# Fitting a nanobody to a Mesorhizobium hydantoinase domain

How can a binder cover greasy side chains while accommodating the charged ones beside them? That is the problem posed by this site on a hydantoinase B/oxoprolinase domain-containing protein from an unclassified Mesorhizobium. Alanines, isoleucines and aromatic rings on its helix and strands lie close to arginines and a glutamate, which need water or polar partners.

Target sequence: MPGVPDEVIRACHDAIESAAAPFGATRVRVSSAGLVRQLSRDTISAPVEVSIDYVRQGSVETRQAPIKCELNATGSVIGLT

Starting nanobody: EVQLVESGGGLVQPGGSLRLSCAASGFAIILGSMAWFRQAPGKEREFVAESRPPGGTSYGASVVGRFTMSRDDSKNTVYLQMNSLRAEDTAVYYCAARTGRGGRGRFAYWGQGTLVTVSS

This is the structural model for those sequences.
């Protein structure tokens, strides 16, 4: 069920993909894991579920974790926790 | 705002076992490398183990075969299972993290450590 807006999901996806690429990530999937939460006047936390396919030496390893994607007032991702 | 908090240290007899935990906050470990280091009194800090997001774990020569590092990305936690402990394993054990750059950067984040004493 959507609780995180699509534009936020897209921003979170792009940030996660960028962070994971140096480790050999080839596919990142991000979906909403709940409702956006206001952390402060200028910061929100978007709960997402992340699935990352890593390729190493010819094999694929898929890892999954919940991540809290934190964004500032301009929609830029400032934290992945 | 990144915090790494080690726990599980204590006093144990030679030949015994102990499991350390490191809980991370402010940093999602699925996106980085986690490592254990140790420092015995009067000695330089020594690499123990490192887990990168994909694939296996590397170990220091002094612990290979006896220690096992694992990670639980969903709990944002890494573990160090220490078996067949010896007096020379006595040290403060530190959890450390590095992000991005394929794990080529410095370990920028460190916990405060947990003391392990192996003594009869």
């Amino acid at each position: 069920m959507p609780g995180v807006p699509d534009e936020v999901i897209r921003a979170c996806h792009d940030a996660i993909e960028s962070a994971a690429a140096p480790f050999g990530a080839t596919r990142v999937r991000v979906s909403s894991a709940g409702l956006v939460r206001q952390l402060s006047r200028d910061t929100i936390s978007a709960p997402v579920e992340v699935s990352i396919d890593y390729v190493r030496q010819g094999s694929v390893e898929t890892r999954q974790a919940p991540i809290k994607c934190e964004l500032n007032a301009t929609g830029s991702v400032i934290g992945l926790t | 705002e990144v915090q790494l908090v080690e726990s599980g240290g204590g006093l144990v007899q030679p030949g015994g076992s102990l499991r350390l935990s490191c809980a991370a906050s402010g940093f999602a470990i699925i996106l980085g490398s986690m490592a254990w280091f140790r420092q015995a009194p009067g000695k330089e800090r020594e690499f123990v183990a490192e887990s990168r997001p994909p694939g296996g774990t590397s170990y220091g020569a002094s612990v290979v075969g006896r220690f096992t590092m694992s990670r639980d990305d969903s709990k944002n936690t890494v573990y160090l299972q220490m078996n067949s402990l010896r007096a020379e394993d006595t040290a403060v054990y530190y959890c450390a993290a590095r992000t991005g750059r394929g794990g080529r950067g410095r370990f920028a984040y460190w916990g405060q450590g947990t003391l392990v004493t192996v003594s009869s």

All structures and binding effects here come from computer prediction, not laboratory testing. Numbering runs sequentially along each chain, with no antibody scheme. Every mutation is in the binder, and each design is compared with its parent, the best design so far.

## G to V at position 32

G32, in the binder's CDR1 loop, only grazes target F23. Would V here loosen the grip?

Yes, the predicted grip loosens sharply, and no reliable pose emerges. The loop may need glycine's flexibility or lack room for a branched side chain.

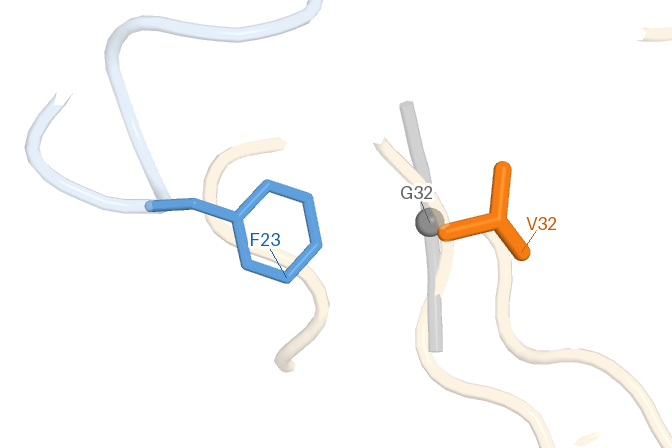
G to V at position 32 near target F23, overlaid on the parent's pose, with the old side chain gray, the new orange and target residues blue. In every panel, a dashed line is a polar contact in that particular model; only those that persist from model to model count as bonds in the text.

## F to N at position 27

F27 in CDR1 brushes target L80 and T81. Is N a gain-of-binding mutation?

No, predicted binding falls steeply, leaving the pose uncertain. Such light contact hardly explains the loss, so the ring may instead support the loop's own shape.

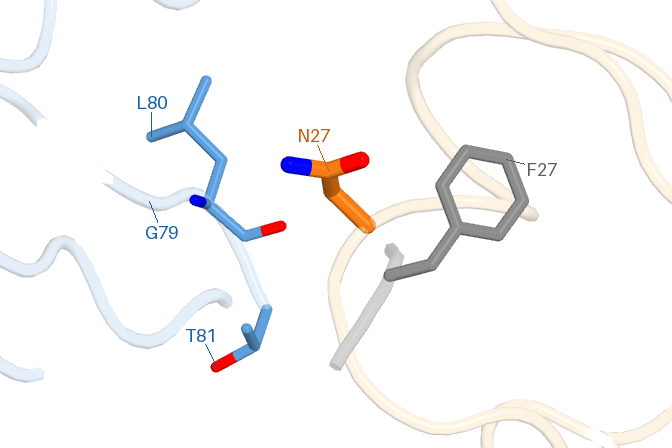
F to N at position 27, overlaid on the parent's pose beside target G79, L80 and T81.

## A to S at position 28

A28 in CDR1 rests against target I67 and T81. Should S be avoided?

No, it boosts predicted binding greatly, and this design becomes the parent. S28 keeps only I67. The backbones of binder I29 and G32 now hydrogen-bond to target R63, replacing its bonds with binder P53 and D73, and binder I30 reaches target V50. The benefit may come from this resettling of the loop.

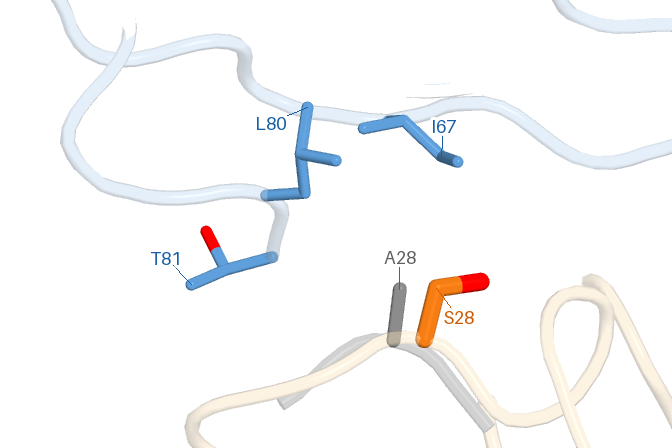
A to S at position 28, with target I67, L80 and T81.

## G to T at position 56, G to A at 100, R to A at 101

Binder G56 in CDR2 and R101 in CDR3 have no steady target partner, while G100 skims target P22 and F23. Do these mutations disrupt association?

Yes, modelled association is badly disrupted. A100 packs against P22 and F23, and T56 grazes target R56, but binder I29 and G32 lose their bonds to target R63. No single mutation can be blamed.

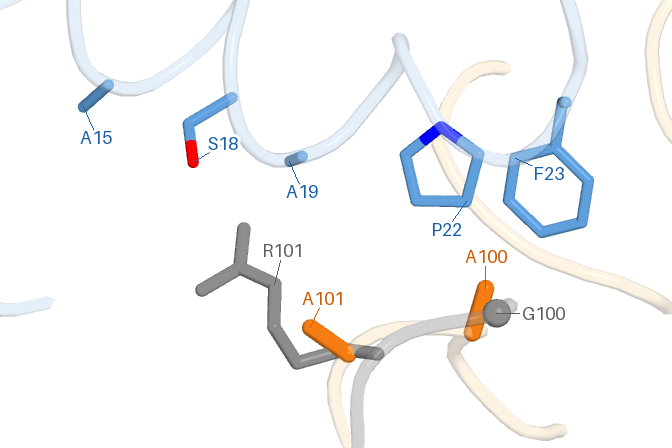
G to A at position 100 and R to A at 101, with target A19, P22 and F23.

## I to W at position 30, P to E at 53

Binder I30 nestles among target V50, I52, R63, Q64, A65 and I67. P53 in CDR2 lies against target F23, Y54 and R63. Would this pair lose grip?

Yes, the expected loss is large, with no dependable pose. Tryptophan may overfill its space, and glutamate would put a charge against aromatic rings.

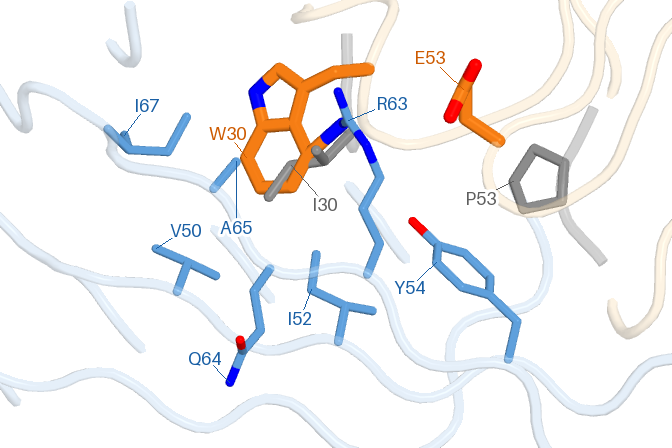
I to W at position 30 and P to E at 53, with target I52, Y54, R63 and I67.

## S to I at position 33, G to T at 56

Binder S33 in CDR1 sits against target F23, and G56 has no lasting contact. Does this pair gain binding?

Yes, predicted binding improves, and both mutations carry forward. I33 packs on F23, while T56 brushes target R56. Binder L31 gains target A19 and A20, and P54's backbone bonds to target R63. Isoleucine plausibly suits the ring better than serine, though its contribution is not isolated.

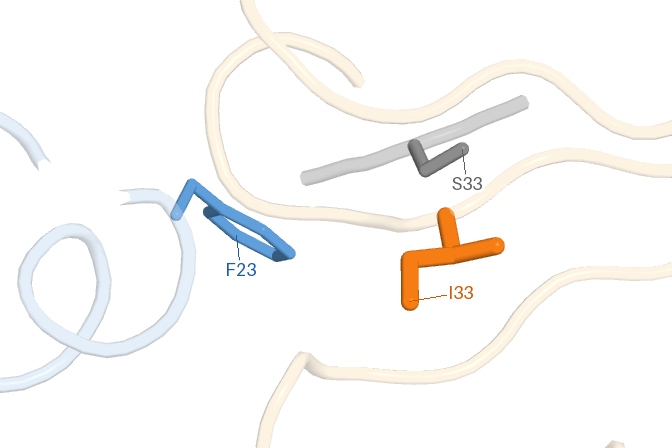
S to I at position 33, with target F23.

## F to L at position 27, P to L at 54

Binder F27 grazes target T81. P54 in CDR2 packs against target Y54, R56 and R63, bonding to the last through its backbone. Should these leucines be avoided?

Yes, predicted binding drops heavily, and the model cannot place the binder with confidence. Losing the aromatic ring or proline's rigidity could unsettle either loop.

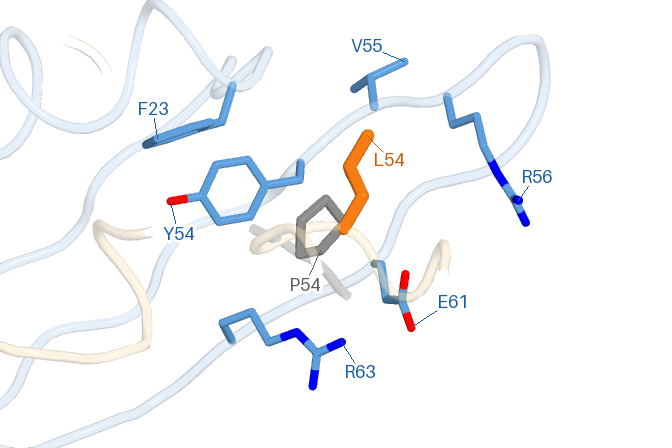
P to L at position 54, with target Y54, R56 and R63.

## G to H at position 26, R to F at 52

Binder G26 in CDR1 lightly touches target T81, and R52 in CDR2 leans on target F23. Do these rings disrupt association?

Yes, computed association is much weaker. H26 packs on T81 and F52 on F23, but binder I30 loses target Q64, and target R63 trades binder P54 for P53. The new rings apparently do not repay that shift.

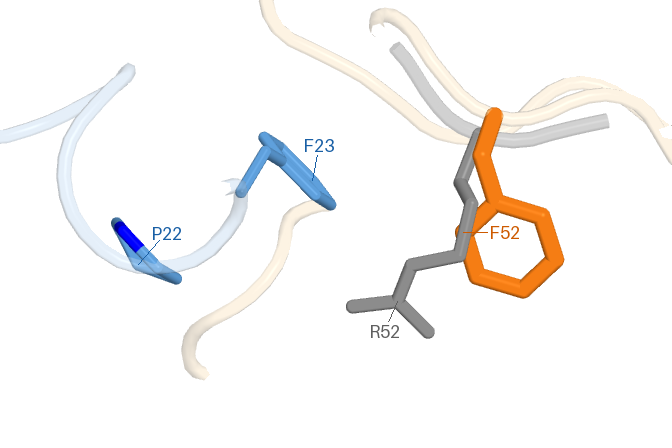
R to F at position 52, with target P22 and F23.

## I to W at position 30, G to E at 55, T to I at 99

Binder I30 lies on the target's strands, G55 in CDR2 has no steady contact, and T99 in CDR3 skims target F23. Would this variant lose grip?

Yes, its predicted grip is far looser, and no convincing pose forms. Both designs with W30 fare this way, suggesting crowding, though other mutations accompany it each time.

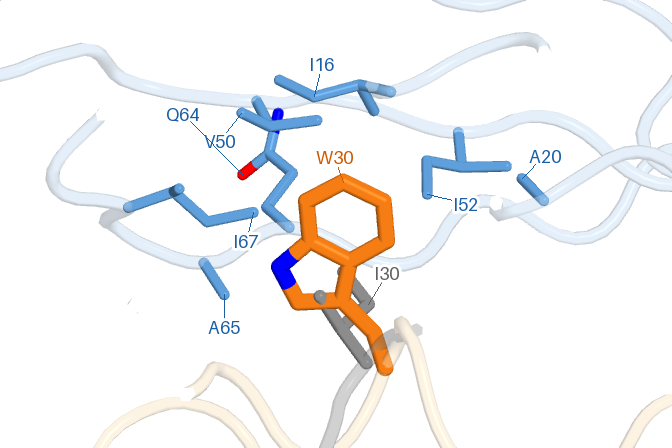
I to W at position 30, overlaid on the parent's pose among target I52, A65 and I67.

## F to L at position 27, P to I at 54

Binder F27 brushes target T81, while P54 meets target Y54, R56 and R63. Is this a gain-of-binding pair?

No, it is predicted to lose a great deal. L27 grazes target L80 and T81. I54 spreads over target Y54, V55, R56 and E61 but gives up R63, which may matter more than the added surface.

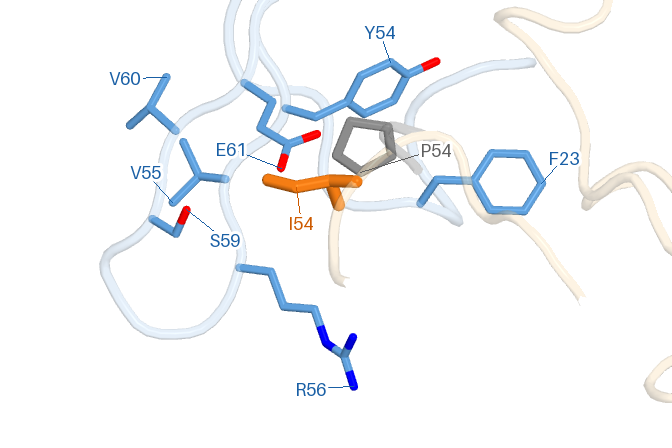
P to I at position 54, with target Y54, V55, R56 and E61.

## S to R at position 28, P to G at 53

Binder S28 packs against target I67, and P53 against target F23. Should this combination be avoided?

Yes, expected binding plunges, and the pose is unresolved. Arginine may be too long for its spot, while glycine removes both packing surface and stiffness.

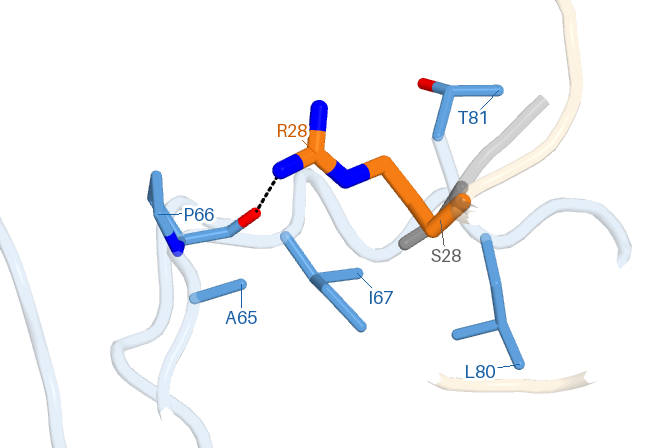
S to R at position 28, with target I67, L80 and T81.

## S to A at position 28, R to K at 52, G to A at 100

Binder S28 touches target I67, R52 rests on target F23, and G100 skims target P22 and F23. Do these mutations disrupt association?

No, predicted association is promoted, giving a new parent. A28 regains target T81, K52 has no steady contact, and A100 packs against P22 and F23. The added methyl may help, but credit is shared. With T56 and A100 now accepted, suspicion for their earlier setback falls on R to A at position 101, although the background differs.

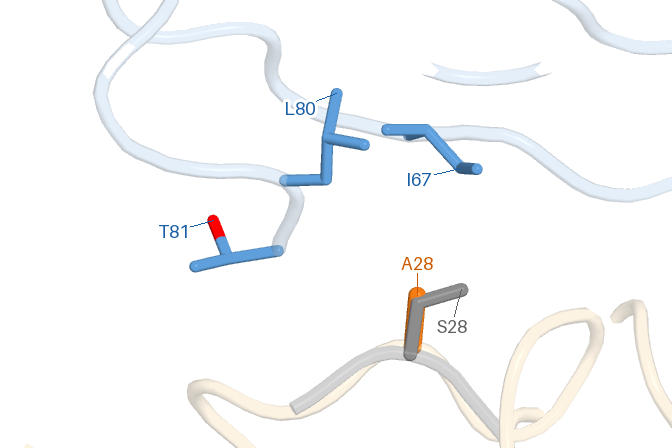
S to A at position 28, with target I67, L80 and T81.

## G to V at position 26, F to N at 27, L to S at 31

Binder G26 and F27 graze target T81. L31 in CDR1 bridges target I16, A19, A20, I67 and L80. Would this trio loosen the grip?

Yes, drastically in the prediction, which yields no trustworthy pose. Serine probably cannot fill leucine's greasy seat, and N27 was already damaging alone.

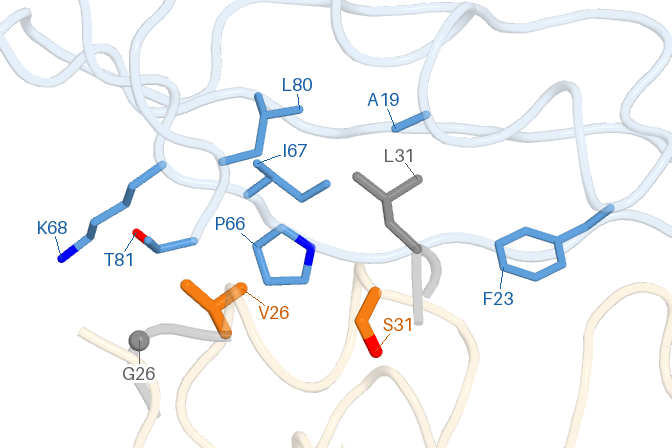
L to S at position 31 and G to V at 26, overlaid on the parent's pose near target A19, I67 and T81.

## F to L at position 27, I to L at 33, P to T at 53

Binder F27 brushes target T81, while I33 and P53 both press on target F23. Does this design gain binding?

No, modelled binding falls a long way. L27 remains peripheral, L33 keeps F23, and T53 bonds to F23's backbone and packs on target Y54. However, binder L31 leaves target A19 and A20, so the new bond may come at the expense of helix packing.

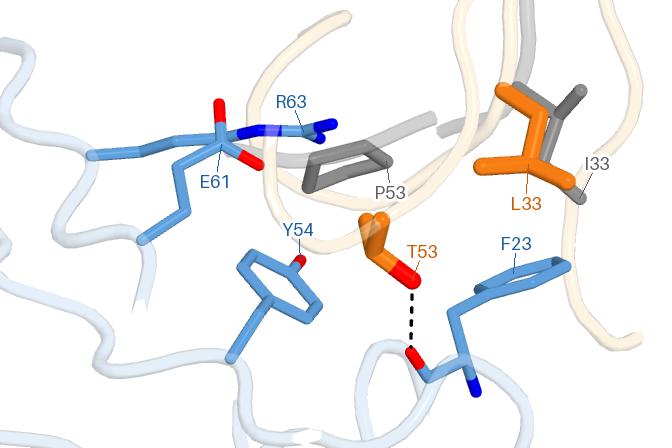
P to T at position 53 and I to L at 33 near target F23 and Y54, with the parent overlaid on the new pose.

## A to L at position 28, I to S at 33

Binder A28 sits against target I67 and T81, and I33 against target F23. Should these mutations be avoided?

Yes, predicted binding drops sharply. L28 adds target L80, but S33 barely reaches F23, and binder I30 and L31 both lose I67. The leucine may wedge its neighbors away.

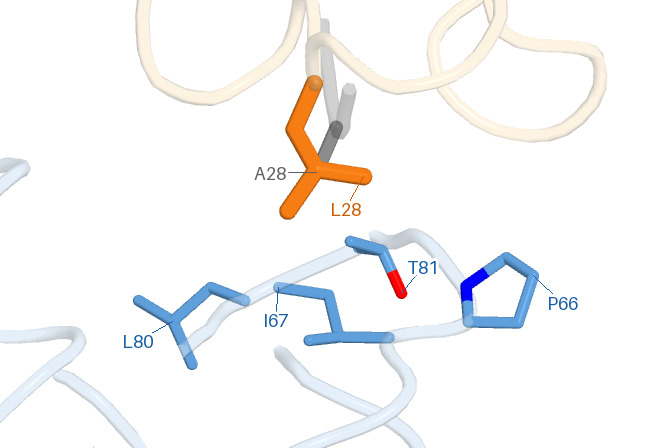
A to L at position 28, with target I67, L80 and T81.

## I to T at position 30, T to W at 56

Binder I30 covers target I52, R63, Q64, A65 and I67, and T56 now hydrogen-bonds to target R56. Does this pair disrupt association?

Yes, severely, according to the model. T30 packs only on A65, with a backbone bond to target Y54, and W56 leans on R56 without the hydrogen bond. Threonine seems too small and polar to replace isoleucine.

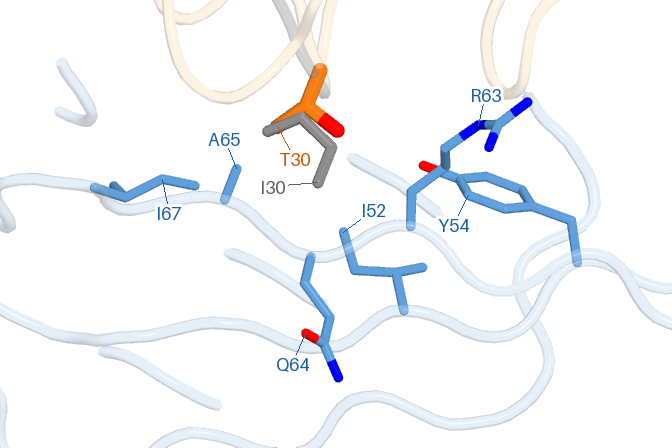
I to T at position 30, with target I52, Y54, A65 and I67.

## A to I at position 28

Binder A28 packs against target I67 and T81. Would I lose grip?

Yes, the computed grip is much looser. I28 keeps both partners, but binder I30 loses target R63, Q64 and I67. This lone mutation suggests that bulk here displaces a more valuable neighbor.

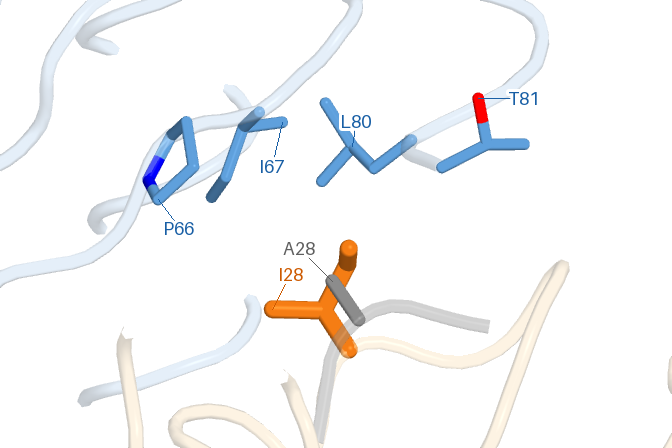
A to I at position 28, with target I67, L80 and T81.

## G to M at position 26, I to F at 30, P to W at 54

Binder G26 grazes target T81, I30 lies on the strands, and P54 meets target Y54, R56 and R63. Is this a gain-of-binding variant?

No, the predicted loss is large. M26 makes only glancing contacts, F30 adds target V50, and W54 trades R63 for target F23. Binder L31 loses target A19 and A20, perhaps because the larger side chains lift it off the helix.

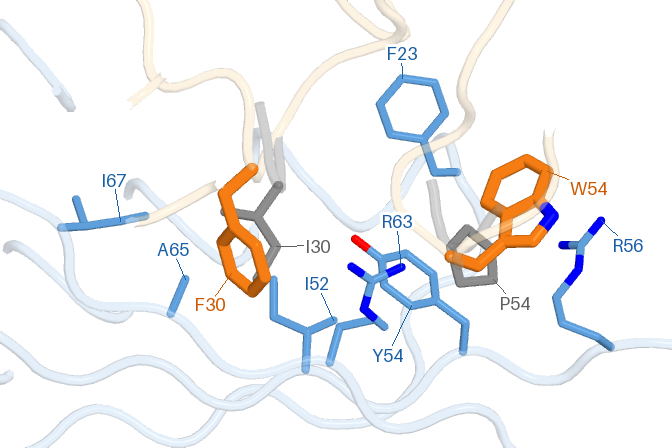
I to F at position 30 and P to W at 54, with target F23, I52, Y54 and I67.

## P to I at position 54

Binder P54 packs on target Y54, R56 and R63, with a backbone bond to R63. Should I be avoided?

Yes, expected binding drops steeply. I54 retains only Y54. Target R63 pairs instead with binder P53 and D73, close to the like charge of binder R71. Proline probably holds the turn in a shape that suits these arginines.

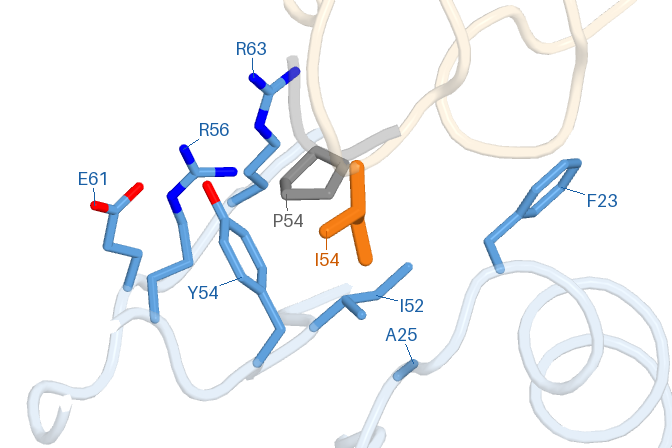
P to I at position 54, with target Y54, R56 and R63.

## What this target wants

The best design overall carries S to I at position 33, R to K at 52, G to T at 56 and G to A at 100. Its modelled interface is confident, and it is predicted to bind far better than the starting nanobody.

Final sequence: EVQLVESGGGLVQPGGSLRLSCAASGFAIILGIMAWFRQAPGKEREFVAESKPPGTTSYGASVVGRFTMSRDDSKNTVYLQMNSLRAEDTAVYYCAARTARGGRGRFAYWGQGTLVTVSS

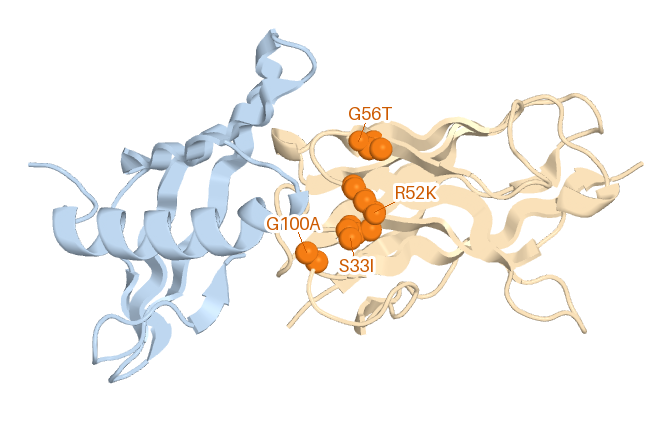
The final complex, with the target pale blue, the binder pale orange and side chains that differ from the start as orange spheres.

The predictions favor medium-sized aliphatic side chains at the center: binder I30 on the strands around target I52 and I67, and L31 between those strands and the helix. Binder I33, P53 and A100 give target F23 compact nonpolar partners. On the charged side, binder P54 offers a backbone bond to target R63, and T56 a hydrogen bond to target R56.

They also favor a small residue, A or S, at binder position 28, and keeping F27 and G32 despite their slight contact. Avoid bulk at 28, aromatic or polar replacements at 30, and loss of either CDR2 proline, remembering that several of these were tried only in combination. In these models, extra contact tends to cost more than it gains when it unseats binder I30, L31 or P54.